Substitutions in a minibinder against insect thioredoxin

A phenylalanine at the end of a helix marked the binding site on this thioredoxin from Neoptera. It belonged to a patch of nonpolar side chains bordered by polar and charged ones, and the binder modelled against it was a helical miniprotein of 64 residues. All structures and outcomes here were computed, with no measured affinities behind them.

Target sequence: MKKFVRNITSSSNLHKLITIKNNDEFLSKVMNSENPVIVNFHAEWCEPCHILTPKMKELVEHKDNIDLAIVDVENHAELVHTFEVKAVPAVIAVKNGLVVDKFIGLVDTSMIENLINKLDKKI

Starting binder sequence: QKILEALMKYKSAKEARKIAKELLKEYGSEEKVKEVVKEKFKLSEEEFNENERLNIFFFSLRQQ

In silico complex, binder last:
């Protein structure tokens, strides 16, 4: 089933990587999500992002109850402003439309692992 | 008043949307709502613009 839903917006399934294309999608897939969502703000010029983003995908892939959303800061100035993202990589966790955790700038994989564990247990 | 205090206490996006609708109905525009919020909570322009909860609230309000 997915069909043309598939080509919607690249992500057709519940597992995984959701690349945010616009503000409406961020609202529906992140703010209004039934699952906690980890939001990764990244950029092509951000060298640490090239390691962190794939690792986040790997860490979330086996967690059906946590979604991952990717936001390219070059294309989403309003989201960058809204969430006060002053450096990349940045990671926020959103649950029930509320920010429950936030890391700006110096983000490493151990911080993400701890965040995932916290979201998993807090259910 | 009470609805303004609820703005700082909501616990879900659904609640935030309901609050936004009531505020728009009472004050008429997003601009007026912003002015009333700054007045109620005694926020300078800088404090208002740096408030993450308010930024998220007005972001969601605009995406109707």
């Amino acid at each position: 089933m997915k069909k043309f839903v598939r080509n919607i917006t690249s992500s057709s399934n519940l597992h995984k990587l959701i690349t945010i294309k616009n503000n409406d999608e961020f609202l529906s897939k992140v703010m209004n999500s039934e699952n906690p969502v980890i939001v990764n703000f990244h950029a092509e010029w951000c060298e640490p992002c090239h390691i962190l983003t794939p690792k986040m995908k790997e860490l979330v892939e086996h967690k059906d109850n946590i979604d991952l959303a990717i936001v390219d800061v070059e294309n989403h100035a309003e989201l960058v402003h809204t969430f006060e993202v002053k450096a990349v990589p940045a990671v926020i966790a959103v649950k029930n439309g509320l920010v429950v955790d936030k890391f700006i700038g110096l983000v490493d994989t151990s911080m993400i692992e701890n965040l995932i564990n916290k979201l998993d247990k807090k259910i | 008043q009470k609805i303004l205090e609820a703005l700082m206490k909501y616990k879900s996006a659904k609640e935030a949307r309901k609050i936004a609708k009531e505020l728009l109905k009472e004050y008429g525009s997003e601009e007026k709502v912003k002015e009333v919020v700054k007045e109620k909570f005694k926020l300078s322009e800088e404090e208002f613009n740096e408030n993450e909860r308010l930024n998220i609230f007005f972001f969601s309000l605009r995406q109707q």

In the starting model, the binder's fifth helix supplied most of the contacts. Its N55, I56, F59 and Q63 lay against the target's helices, while its E52 and R62 formed salt bridges with target K102 and E78. Nearer the binder's N terminus, Y10 rested on target L98, A13 shared a backbone hydrogen bond with target N96, and R17 was hydrogen-bonded to target N32. Each variant was made from the running best and compared with it.

The substitution I56W put tryptophan in place of a fifth-helix isoleucine that rested against target F83. The predicted effect was strongly negative, and the starting design remained the running best. The variant could not be placed reliably on the target, so its contacts were unknown. The indole ring was probably too large for the space beside F83.

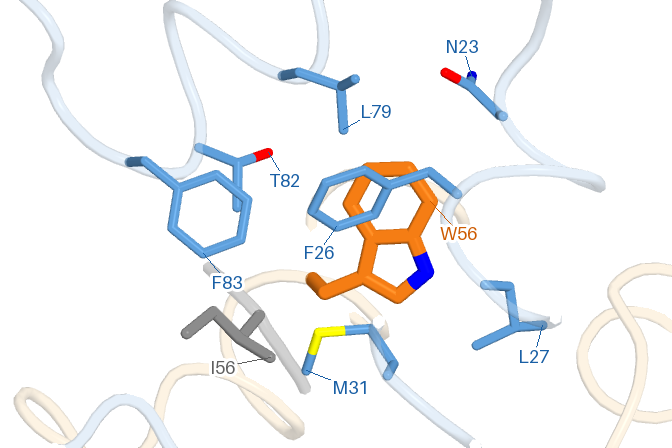
I56W near target F26, L27, M31, T82 and F83, with the old side chain in gray, the new one in orange and target residues in blue. Each close-up shows one of several predicted models, with close polar atoms joined by dashes; the description keeps to bonds found in a majority of the models.

N55R changed the neighbouring asparagine, which lay against target T82. Here the predicted effect was strongly positive, and the variant became the running best. The arginine hydrogen-bonded to the backbone of target H81 and T82, lay along both residues and E84, and formed a salt bridge with E84. Its length and charge likely suited this helix end, where backbone carbonyls and an acidic side chain sat together. The gain came even though binder E52 was now close to the like charge of target E84.

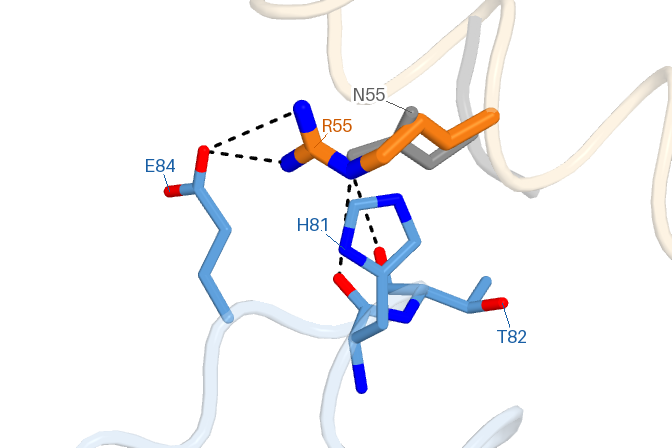
N55R with target H81, T82 and E84.

S60I replaced a fifth-helix serine that only grazed target L27. With a positive predicted effect, it was carried forward alongside N55R. The isoleucine made light contact with target L27 and M31, while binder R17 lost its hydrogen bond to target N32. A nonpolar side chain may have suited the leucine and methionine better than a hydroxyl did, although such faint contacts did not fully explain the gain.

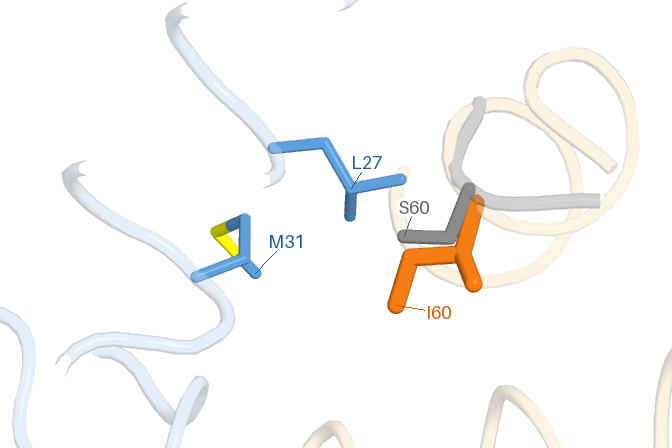
S60I with target L27 and M31.

E50K reversed the charge of a glutamate in the binder's fourth helix that had no lasting contact with the target. The predicted effect was neutral, and the substitution was not kept. The lysine found no steady partner either, which probably explained why the charge made little difference.

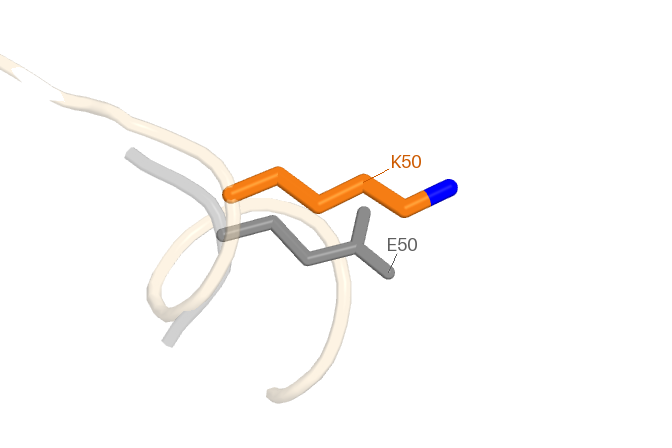
E50K, with no target residue near enough to be drawn.

In E52I, the fifth-helix glutamate that paired with target K102 became isoleucine. This had a large negative predicted effect, so E52 stayed. No dependable bound arrangement emerged for the variant. Isoleucine cannot form a salt bridge, and losing the pairing with K102 was a plausible cause, though the change in shape could also have contributed.

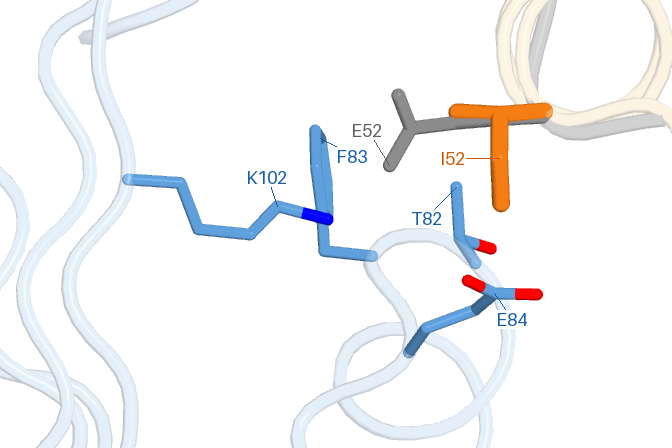
E52I, overlaid on the earlier design's pose, with target T82, F83, E84 and K102.

K42G removed the side chain of a binder loop lysine that did not engage the target consistently. The prediction was essentially unchanged, and the running best kept its lysine. Glycine made no stable contact, and the loop apparently tolerated both the lost charge and the added flexibility.

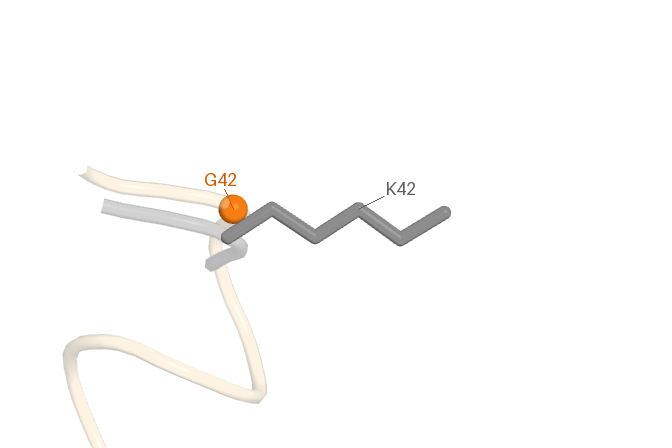
K42G, with no target residue within drawing distance.

E50A shortened the fourth-helix glutamate, still without a regular partner on the target, to alanine. Its predicted effect was neutral, and it was set aside. Alanine likewise made no persistent contact, consistent with a position that contributed little to the interface.

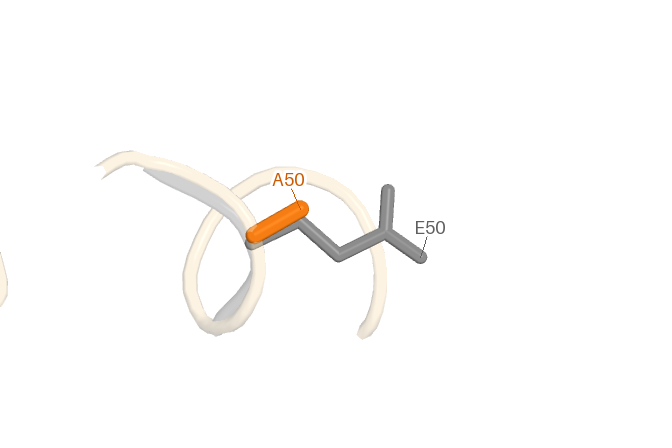
E50A, with no target residue close enough to appear.

Q63N trimmed a methylene from the glutamine near the binder's C terminus, which leaned on target L27. The predicted effect was negligible, and Q63 was retained. The asparagine still reached L27 and also met target N23. Either amide seemed able to cover this edge of the site, and the added contact brought no evident benefit.

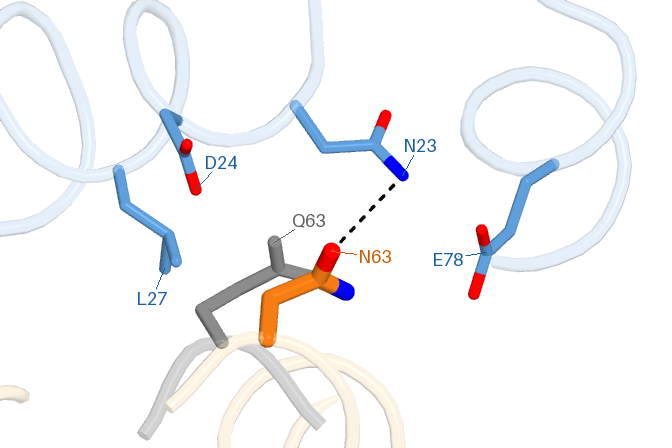
Q63N with target N23, D24, L27 and E78.

F59Q placed glutamine where a fifth-helix phenylalanine had nestled among target N23, F26, E78, L79 and T82. A strongly negative predicted effect followed, and the variant was dropped. Its position on the target was too uncertain for contacts to be assigned. The aromatic ring had probably filled a partly hydrophobic hollow between the target's helices, which a flexible polar side chain would fill poorly.

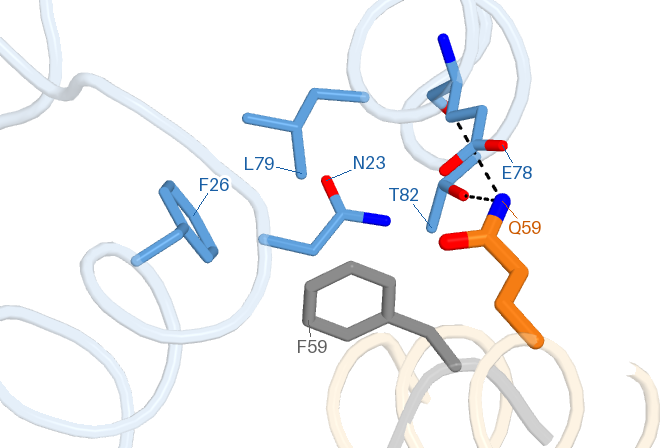
F59Q with target N23, F26, E78, L79 and T82.

R55Q exchanged the binder arginine that engaged the backbone of target H81 and T82 and the charge of E84. The predicted effect was negative, leaving R55 in place. Glutamine merely brushed H81 and T82, with neither the hydrogen bonds nor the salt bridge. Together with the original asparagine, this suggested that a neutral amide could not supply the reach and charge that arginine offered here.

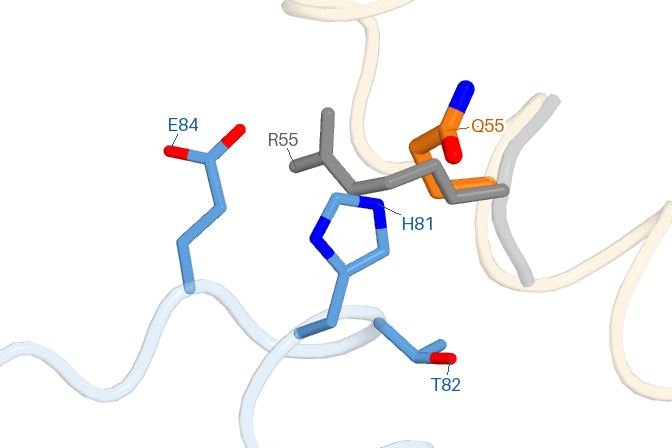
R55Q with target H81, T82 and E84.

R17Q altered a second-helix arginine that had no steady hold on the target in the running best. The predicted effect was positive, and the substitution joined N55R and S60I. Glutamine settled against target L27 and restored the hydrogen bond from this position to target N32. The shorter, neutral side chain was probably a better match for these uncharged neighbours than a long, mobile arginine.

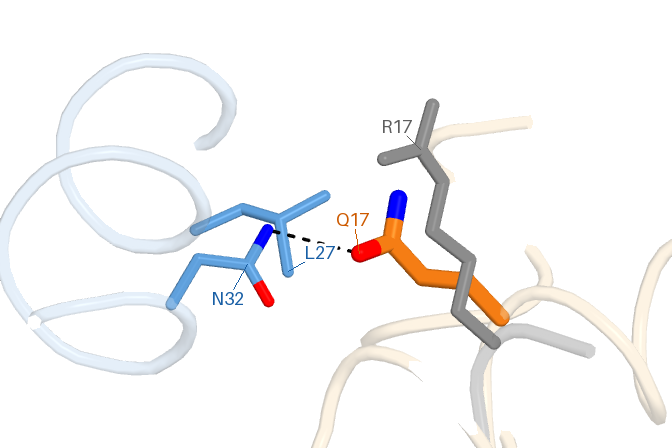
R17Q with target L27 and N32.

F59T put a small, branched residue in place of the binder phenylalanine surrounded by target N23, F26, E78, L79 and T82. The effect on predicted binding was strongly negative, and F59 was kept. Threonine formed a hydrogen bond to T82 but reproduced none of the ring's packing. As with glutamine, a polar group appeared to be poor compensation for a broad nonpolar surface.

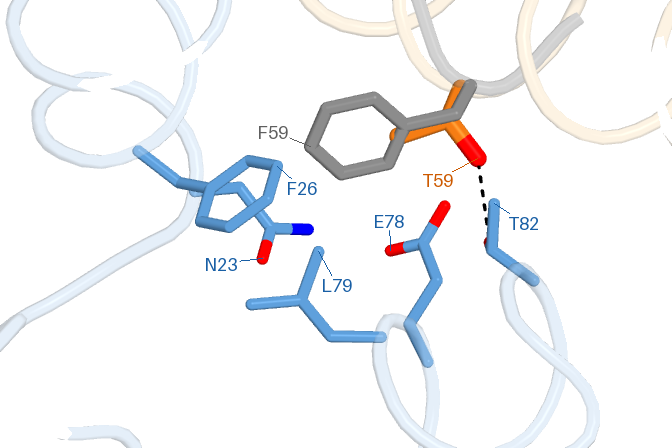
F59T with target N23, F26, E78, L79 and T82.

E50R introduced arginine at the fourth-helix glutamate, which by then made glancing contact with target E84. The predicted effect was neither positive nor negative, so the running best did not change. Although its charge complemented E84, the arginine formed no lasting contact. Glutamate, lysine, alanine and arginine had thus all fared alike at this position.

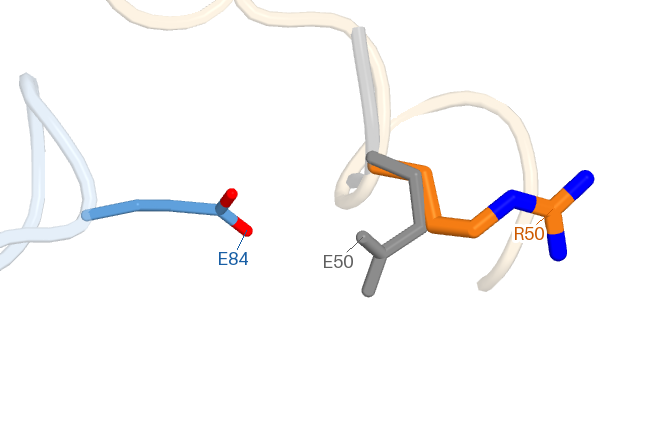
E50R with target E84.

I56T swapped the binder isoleucine, then seated on target T82 and F83, for a smaller and more polar branched residue. Its predicted effect was negative, and it was not adopted. Threonine only skimmed target M31, T82, F83, G97 and V99. Elsewhere, binder A13 gained contact with target N32 and binder E52 with target V99, while binder R55 no longer packed against target H81. Taken with the tryptophan variant, this pointed to a need for a medium-sized hydrophobic side chain.

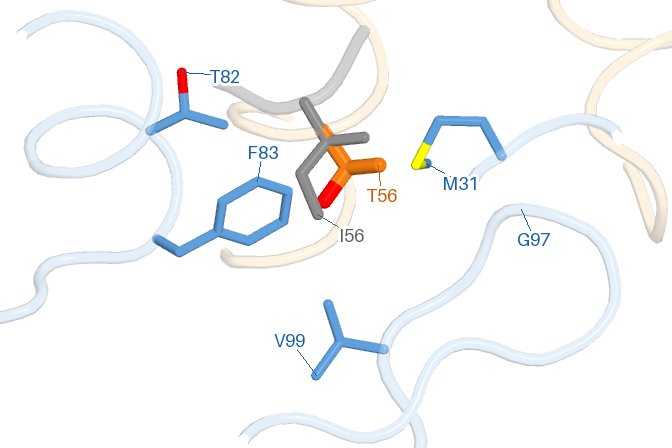
I56T with target M31, T82, F83, G97 and V99.

A13R enlarged a second-helix alanine that touched target M31 and shared a backbone hydrogen bond with target N96. The predicted effect was large and negative, and alanine stayed. Arginine lay against target L27, M31 and N32 and hydrogen-bonded to N32, but the backbone bond to N96 was gone, as was the bond from binder Q17 to N32. The bulky side chain likely prevented the close approach of the backbones and competed with Q17 for its partner.

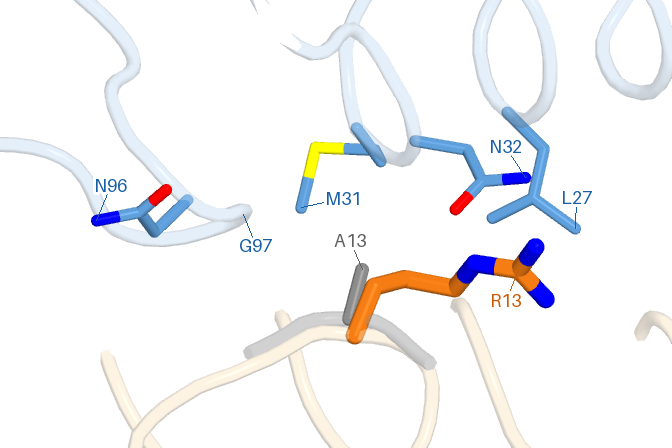
A13R with target L27, M31, N32, N96 and G97.

K14R kept the positive charge of a second-helix lysine that was in marginal contact with target N32. No appreciable effect was predicted, and the substitution was left out. Arginine lay against N32 and hydrogen-bonded to its backbone, and binder Q63 picked up contact with target N23. These added contacts did not explain the neutral outcome, though an exposed hydrogen bond often gains little over bonding to water.

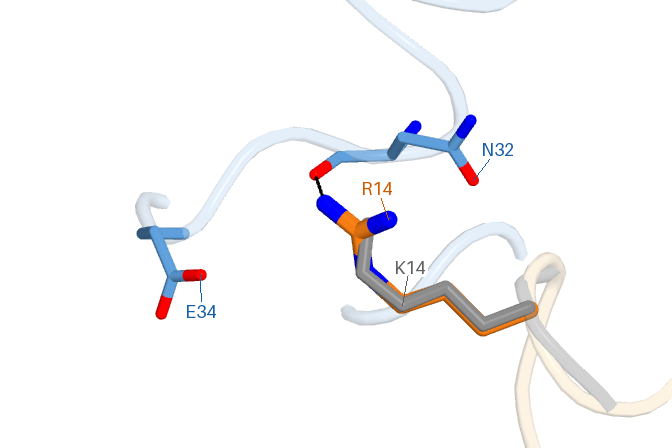
K14R with target N32 and E34.

The best design overall was the variant carrying R17Q, N55R and S60I. Relative to the starting design, their combined predicted effect was strongly positive, and the interface was modelled with confidence.

Final binder sequence: QKILEALMKYKSAKEAQKIAKELLKEYGSEEKVKEVVKEKFKLSEEEFNENERLRIFFFILRQQ

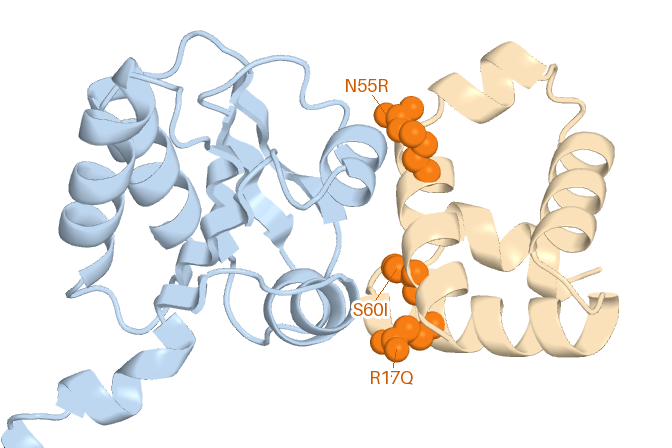
The whole final complex, with the target in pale blue, the binder in pale orange and the side chains changed by R17Q, N55R and S60I as orange spheres.

Against this target, the predictions favored a binder helix with a closely fitted hydrophobic centre. That meant phenylalanine at binder position 59, against target F26, L79 and their neighbours, and a medium-sized nonpolar residue such as isoleucine at binder position 56, against target T82 and F83. Isoleucine was also preferred to serine at binder position 60, beside target L27. Around this centre they favored complementary charges, with binder R55 reaching target E84 and the backbone of H81 and T82, and binder E52 paired with target K102. The contacts of binder R62 with target E78 and binder Y10 with target L98 persisted, but neither position was varied.

On the binder's second helix, the predictions favored a small residue at position 13, allowing the backbone bond to target N96, and glutamine at position 17, facing target L27 and N32. They disfavored much larger side chains at binder positions 13 and 56, polar ones at 56 and 59, and uncharged ones at 52 and 55. The substitutions tried at binder positions 14, 42, 50 and 63 made little predicted difference, even when they added contacts.